Mutating a minibinder against an immunity protein 52 domain

The target was an immunity protein 52 domain-containing protein.

Target sequence: MSITNPQVIDIWVIPTWEPSNIVLIISDHLEWGDKAQQGEHLQLLQDKINTYVAFIESGEIYTEIPGALGKSPLIRINGLYELPEQGEFFIDRAAEVLKEVGIRLEFVLDENETIRNM

Starting minibinder: SETPLEKEMRRFLRNLPGPGWRILELRVEQLAPGIYLVRHVVRAKDDPERIVPDYMFVGYNPELARRLQ

Predicted complex (target, then binder):
Amino acid sequence: MSITNPQVIDIWVIPTWEPSNIVLIISDHLEWGDKAQQGEHLQLLQDKINTYVAFIESGEIYTEIPGALGKSPLIRINGLYELPEQGEFFIDRAAEVLKEVGIRLEFVLDENETIRNM
Amino acid sequence: SETPLEKEMRRFLRNLPGPGWRILELRVEQLAPGIYLVRHVVRAKDDPERIVPDYMFVGYNPELARRLQ
């Protein structure tokens, strides 16, 4: 499951320590590359986010995840690579728009557990 | 020792407890196709004696995810 399959919800989580929340996770494994590649990557991310928003707003979330009713949705993007500058602008703006409809949006860097030589 | 699925879920879930916590242990029990009970033990970064066991419900299809990546 990943950003390259925009029709699918990758992972959902209901944490019992915050039972009023449901977290929908997008797995973003793509490198950002040059400007053209960044534009293509952002389009995939936008399409994936739109799928998640439609899943919430259509009410499909309550059919597919019975425990989701009444919970506050958070869309979290787990990226393997740090956001480039235009990715940061995109996420900030998307988060502002989604906040108006009660949906939180966050990006987090998903670091490997490999021991570092630093 | 953690199974391959438990290691994979640790990667997806490690930031979920918040920036002040670290996952010490994680165990996964399948409840239904694609639905899991995940138990984890987390430790506060600012108080190493504060260790909290918790759990969550997770929807995930590891077979499909591996095929698509």

All structures and binding effects described here were computed, and none was measured.

The first round tried Y55P in the binder's third strand, where Tyr55 lay against target Thr16 and hydrogen-bonded to it through the backbone. The mutation was predicted to be very harmful, and no reliable bound structure emerged. Proline lacks a backbone NH and fits poorly in strands, so it probably disrupted the pairing between the chains.

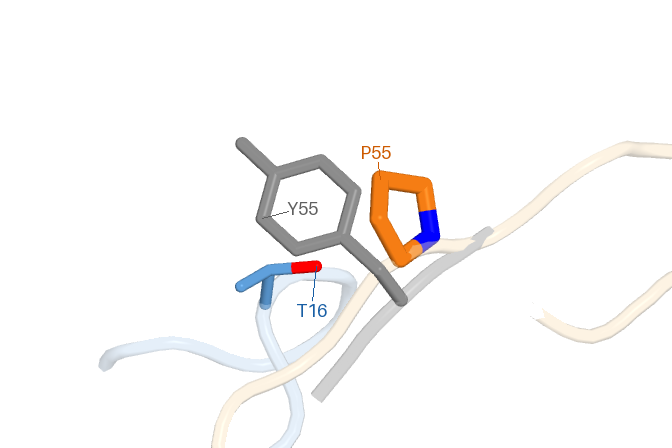
Y55P overlaid on the earlier pose near target Thr16, with the old side chain in gray, the new one in orange and the target in blue. Each close-up shows one of several predicted models, with close polar atoms joined by dashes; the description keeps to bonds found in a majority of the models.

Round two combined V58I and A65L. Binder Val58, in the third strand, touched target Val13, while Ala65, in the second helix, touched target Met1. The pair was expected to reduce affinity sharply. The binder could not be placed with confidence, and either mutation might have been responsible.

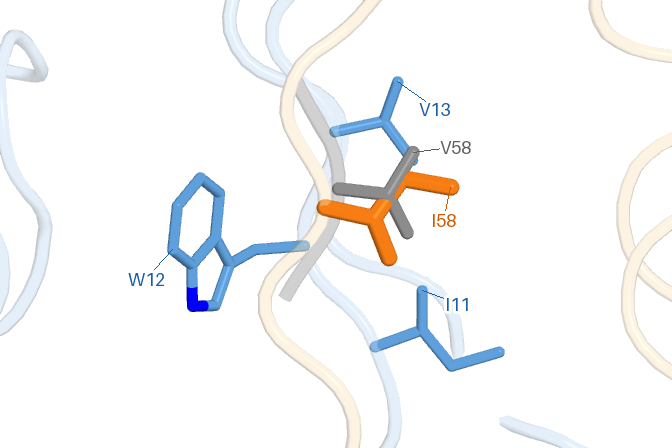
V58I beside target Ile11, Trp12 and Val13.

Next came L64K and Q69Y. The binder's Leu64, in the second helix, had no consistent partner, and its terminal Gln69 only grazed target Met1. Together they were predicted to be harmless but no real help, so the starting sequence remained the working design. Lys64 formed a salt bridge with target Glu64, and Tyr69 brushed target Glu60. Such peripheral contacts may offer little over contact with water.

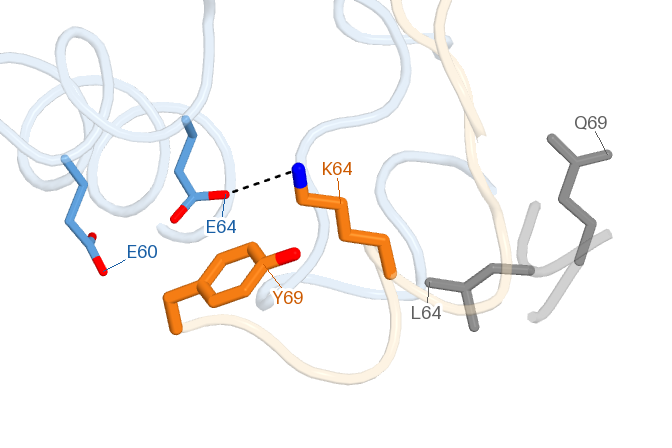
L64K and Q69Y near target Glu60 and Glu64, with the old binder overlaid on the new pose.

Round four made M56L in the third strand, where Met56 rested against target Val13 and Trp17. This variant was predicted to bind far worse and had no dependable pose. Leucine is also hydrophobic, so the likely problem was its branched shape.

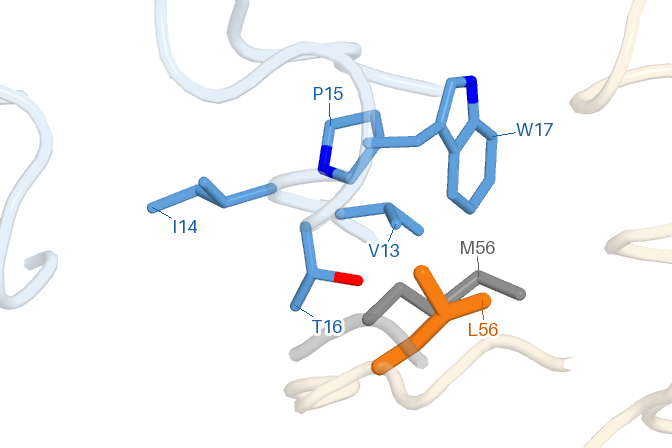
M56L alongside target residues Val13 through Trp17.

M56V then replaced the same methionine, the partner of target Val13 and Trp17, with something smaller. It was predicted to destabilize the complex severely, leaving the binding geometry uncertain. Methionine's long, flexible chain may reach across this patch in a way that neither valine nor leucine can.

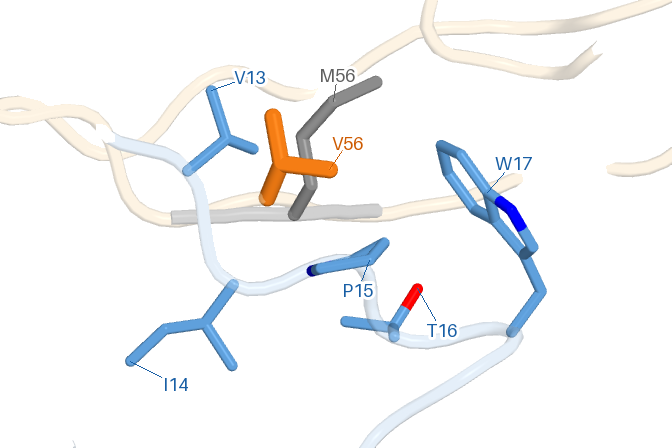
M56V with the target stretch from Val13 to Trp17.

Round six tested V58I alone, enlarging the binder valine that met target Val13. A large loss of affinity was expected, and no convincing complex appeared. This mutation was thus damaging even without A65L, perhaps because the site had no room for an extra carbon.

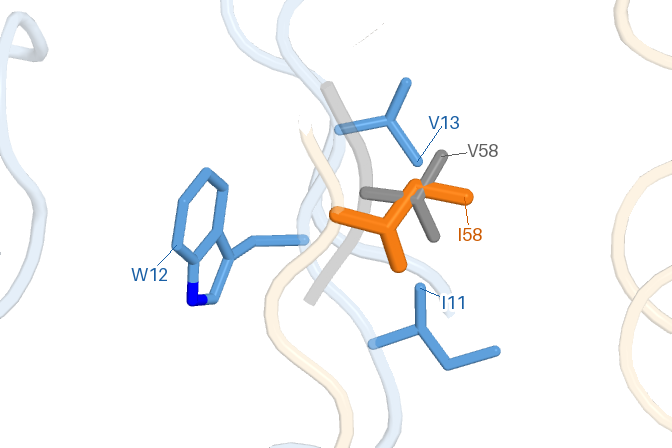
The single mutation V58I near target Ile11, Trp12 and Val13.

In the binder's first helix, R10M replaced an arginine that made only glancing contact with target Glu113. The change was predicted to impair binding greatly, with no trustworthy pose. So faint a contact hardly explains the result, though the positive charge may have mattered near this acidic target loop.

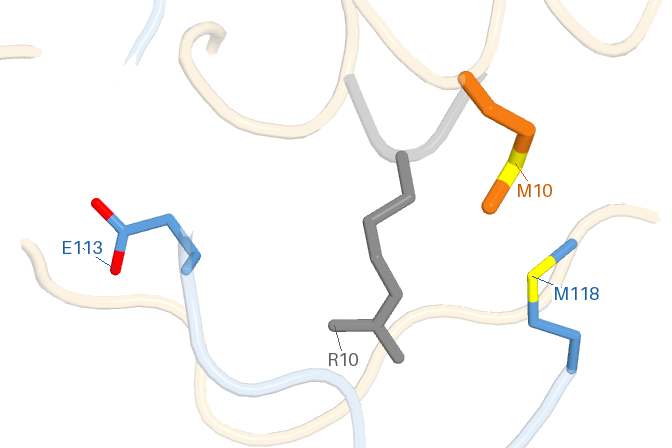
R10M with target Glu113 and Met118.

Round eight swapped that arginine, at the fringe of target Glu113, for lysine. R10K was predicted to leave binding about the same and was not kept. Lys10 found no lasting partner, although binder Phe12, Asn15 and Ile35 picked up contacts with target Ser27, Val108 and Trp12, respectively. The contrast with methionine suggested that charge counted for more here than any specific contact.

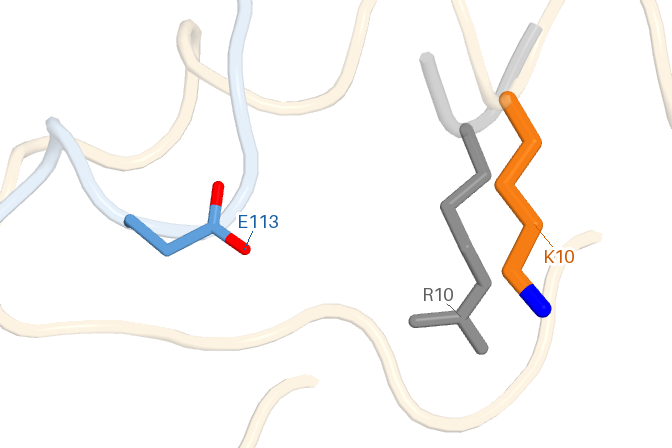
R10K near target Glu113.

G59W put a large ring on third-strand Gly59, whose backbone hydrogen-bonded to that of target Trp12. Predicted binding was far worse, and the binder's placement became unclear. The added bulk probably kept the strands apart.

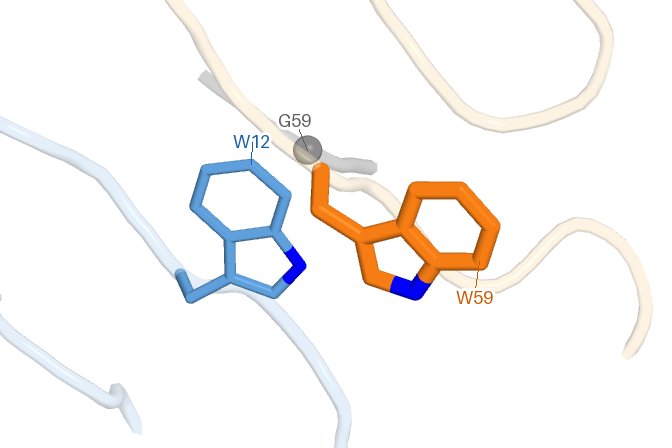
G59W beside target Trp12.

Round ten tried G59R, giving the same backbone partner of target Trp12 a flexible, charged side chain. It too was predicted to be very harmful and yielded no credible pose. With such different residues faring alike, a lack of space seemed the simplest explanation.

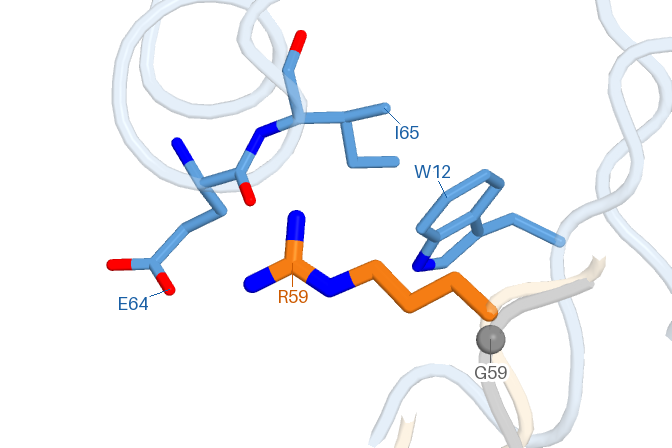
G59R overlaid on the earlier pose, with target Trp12, Glu64 and Ile65.

One position along, Y60N replaced the binder tyrosine that leaned on target Ile11. The mutation was expected to reduce affinity, and the bound arrangement was uncertain. A short, polar asparagine is probably a poor cover for isoleucine's hydrophobic surface.

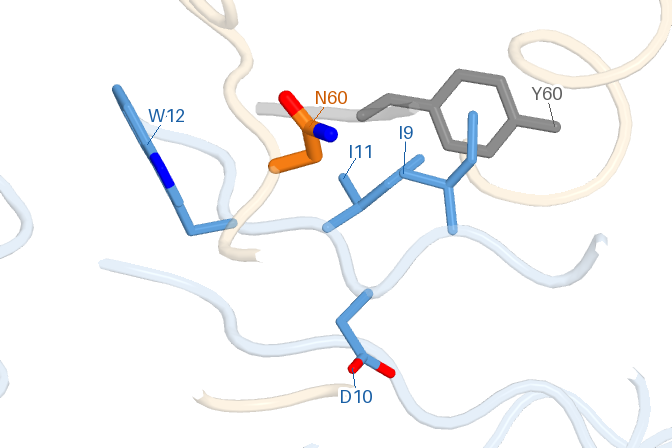
Y60N with target Ile9, Asp10, Ile11 and Trp12.

Round twelve returned to binder Tyr55, with its packing and backbone bonds to target Thr16, and tried Y55S. This was predicted to improve binding, and the variant became the working design. Ser55 kept the backbone bonds and traded the packing for a side-chain hydrogen bond to Thr16. The pose also shifted, and binder Asn15 gained contact with target Val108. Serine likely suited the polar threonine while preserving the strand pairing that proline could not.

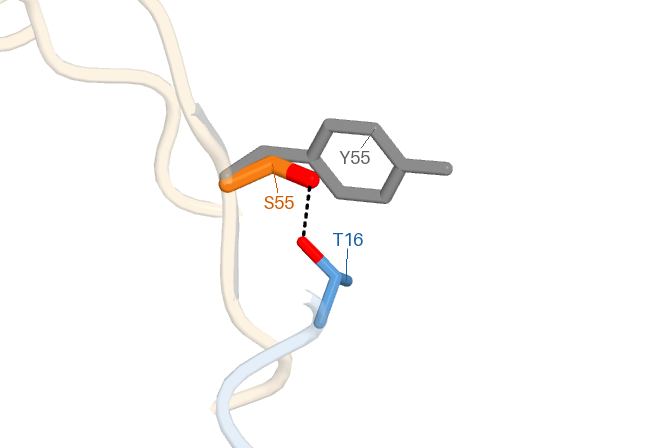
Y55S next to target Thr16.

On that background, F12V and P17I changed the first helix. Binder Phe12 had touched target Ile11 and made a backbone hydrogen bond to target Asn78, while Pro17 had no regular contact. The pair was predicted to stabilize the complex greatly, and both were carried forward. Val12 only skimmed target Ile11, Val13 and Ile25, whereas Ile17 settled against target Trp17. Binder Arg11 gained packing and a salt bridge with target Asp110, and binder Asn15 exchanged its contact with target Val108 for one with Asn78. Less bulk at one site and new hydrophobic contact at the other may have seated the helix better, but the contributions could not be separated.

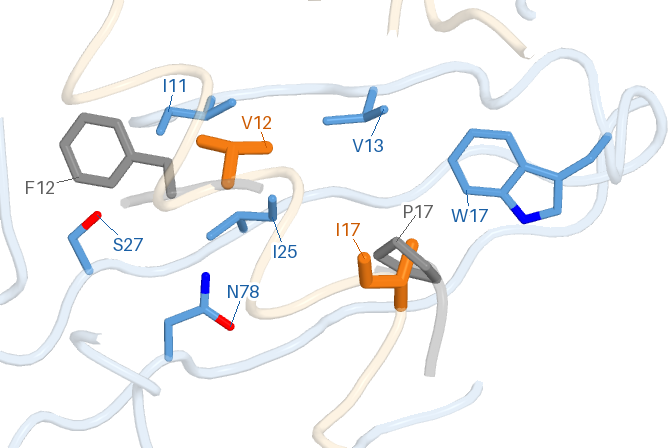
F12V and P17I among target Ile11, Val13, Trp17, Ile25, Ser27 and Asn78.

Round fourteen paired L16Y with I23K. Binder Leu16, in the first helix, nestled against target Val13 and Val23, while Ile23, in the first strand, had no stable contact with the target. Much weaker binding was predicted, without a well-defined complex. Tyrosine might have crowded the valines, or lysine might have unsettled the binder's own fold.

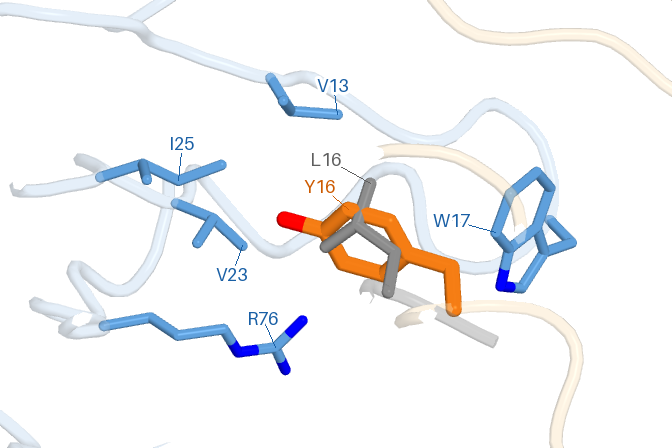
L16Y with target Val13, Trp17, Val23, Ile25 and Arg76.

Y60L revisited the binder tyrosine lying on target Ile11. It was expected to enhance affinity and joined the working design. Leu60 touched the same isoleucine, so the contacts alone did not explain the gain. Taken with Y60N, the result suggested a need for hydrophobic character, with leucine perhaps fitting more neatly than a ring.

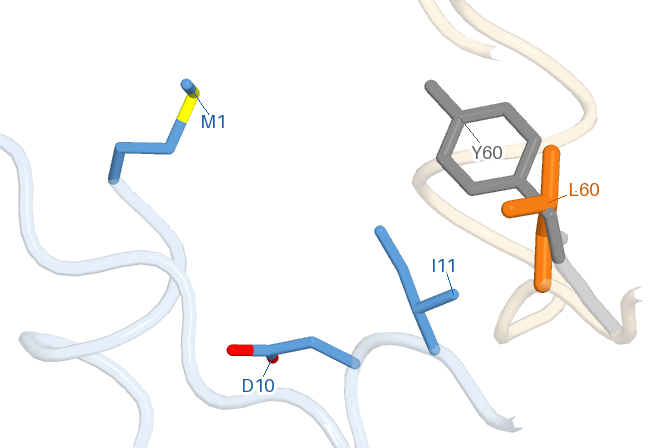
Y60L near target Met1, Asp10 and Ile11.

Round sixteen combined V12F and M56I. In the working design, binder Val12 now sat against target Ile11, and Met56 against target Val13 and Trp17. The combination was predicted to impair binding severely and was dropped. Phe12 still touched Ile11, and Ile56 kept methionine's partners while adding target Pro15. Binder Asn61 gained contacts with target Met1 and Ile9, but in the first helix Asn15 lost target Arg76 and Asn78, and Leu16 lost target Val23. The restored ring may have displaced that helix, or another branched residue at position 56 may have fitted poorly.

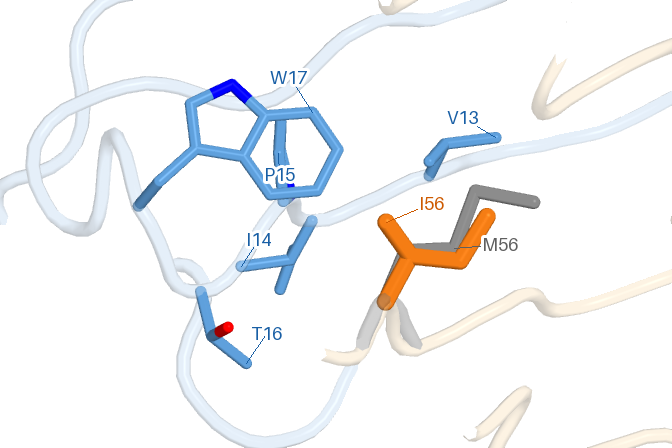
M56I alongside target residues Val13 through Trp17.

The best design overall carried F12V, P17I, Y55S and Y60L, and was predicted to bind far better than the start.

Final sequence: SETPLEKEMRRVLRNLIGPGWRILELRVEQLAPGIYLVRHVVRAKDDPERIVPDSMFVGLNPELARRLQ

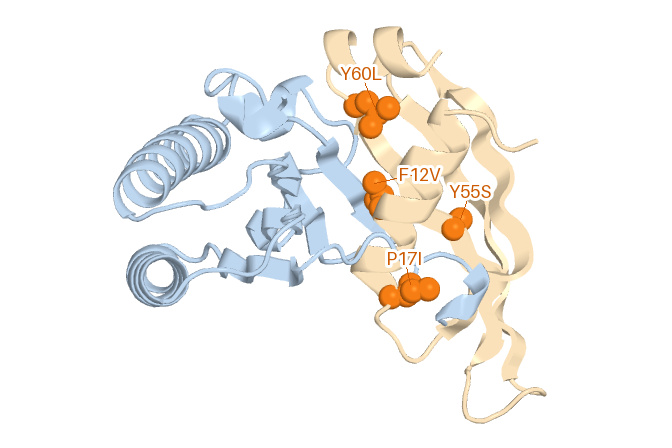
The final complex, with the target in pale blue, the binder in pale orange and the side chains that differ from the start as orange spheres.

The predictions favored a binder that paired a strand with the target's, using the backbones of Ser55, Phe57, Gly59 and Asn61 to bond with target Thr16, Ile14, Trp12 and Asp10, respectively. Along that binder strand they preferred a small hydrogen-bonding residue at 55, flexible methionine at 56, compact valine at 58, glycine at 59 and aliphatic leucine at 60.

In the first helix, the favored design placed hydrophobic Val12, Leu16 and Ile17 over target Ile11, Val13, Val23 and Trp17. It also kept a positive charge at binder position 10, while Arg11 and Asn15 made polar contacts with target Asp110. The predictions argued against proline at binder position 55, branching at 56, extra bulk at 58 or 59, a small polar residue at 60 and loss of the charge at 10. Aromatic rings at 12 and 16 also looked unfavorable, though they were only tested alongside other mutations.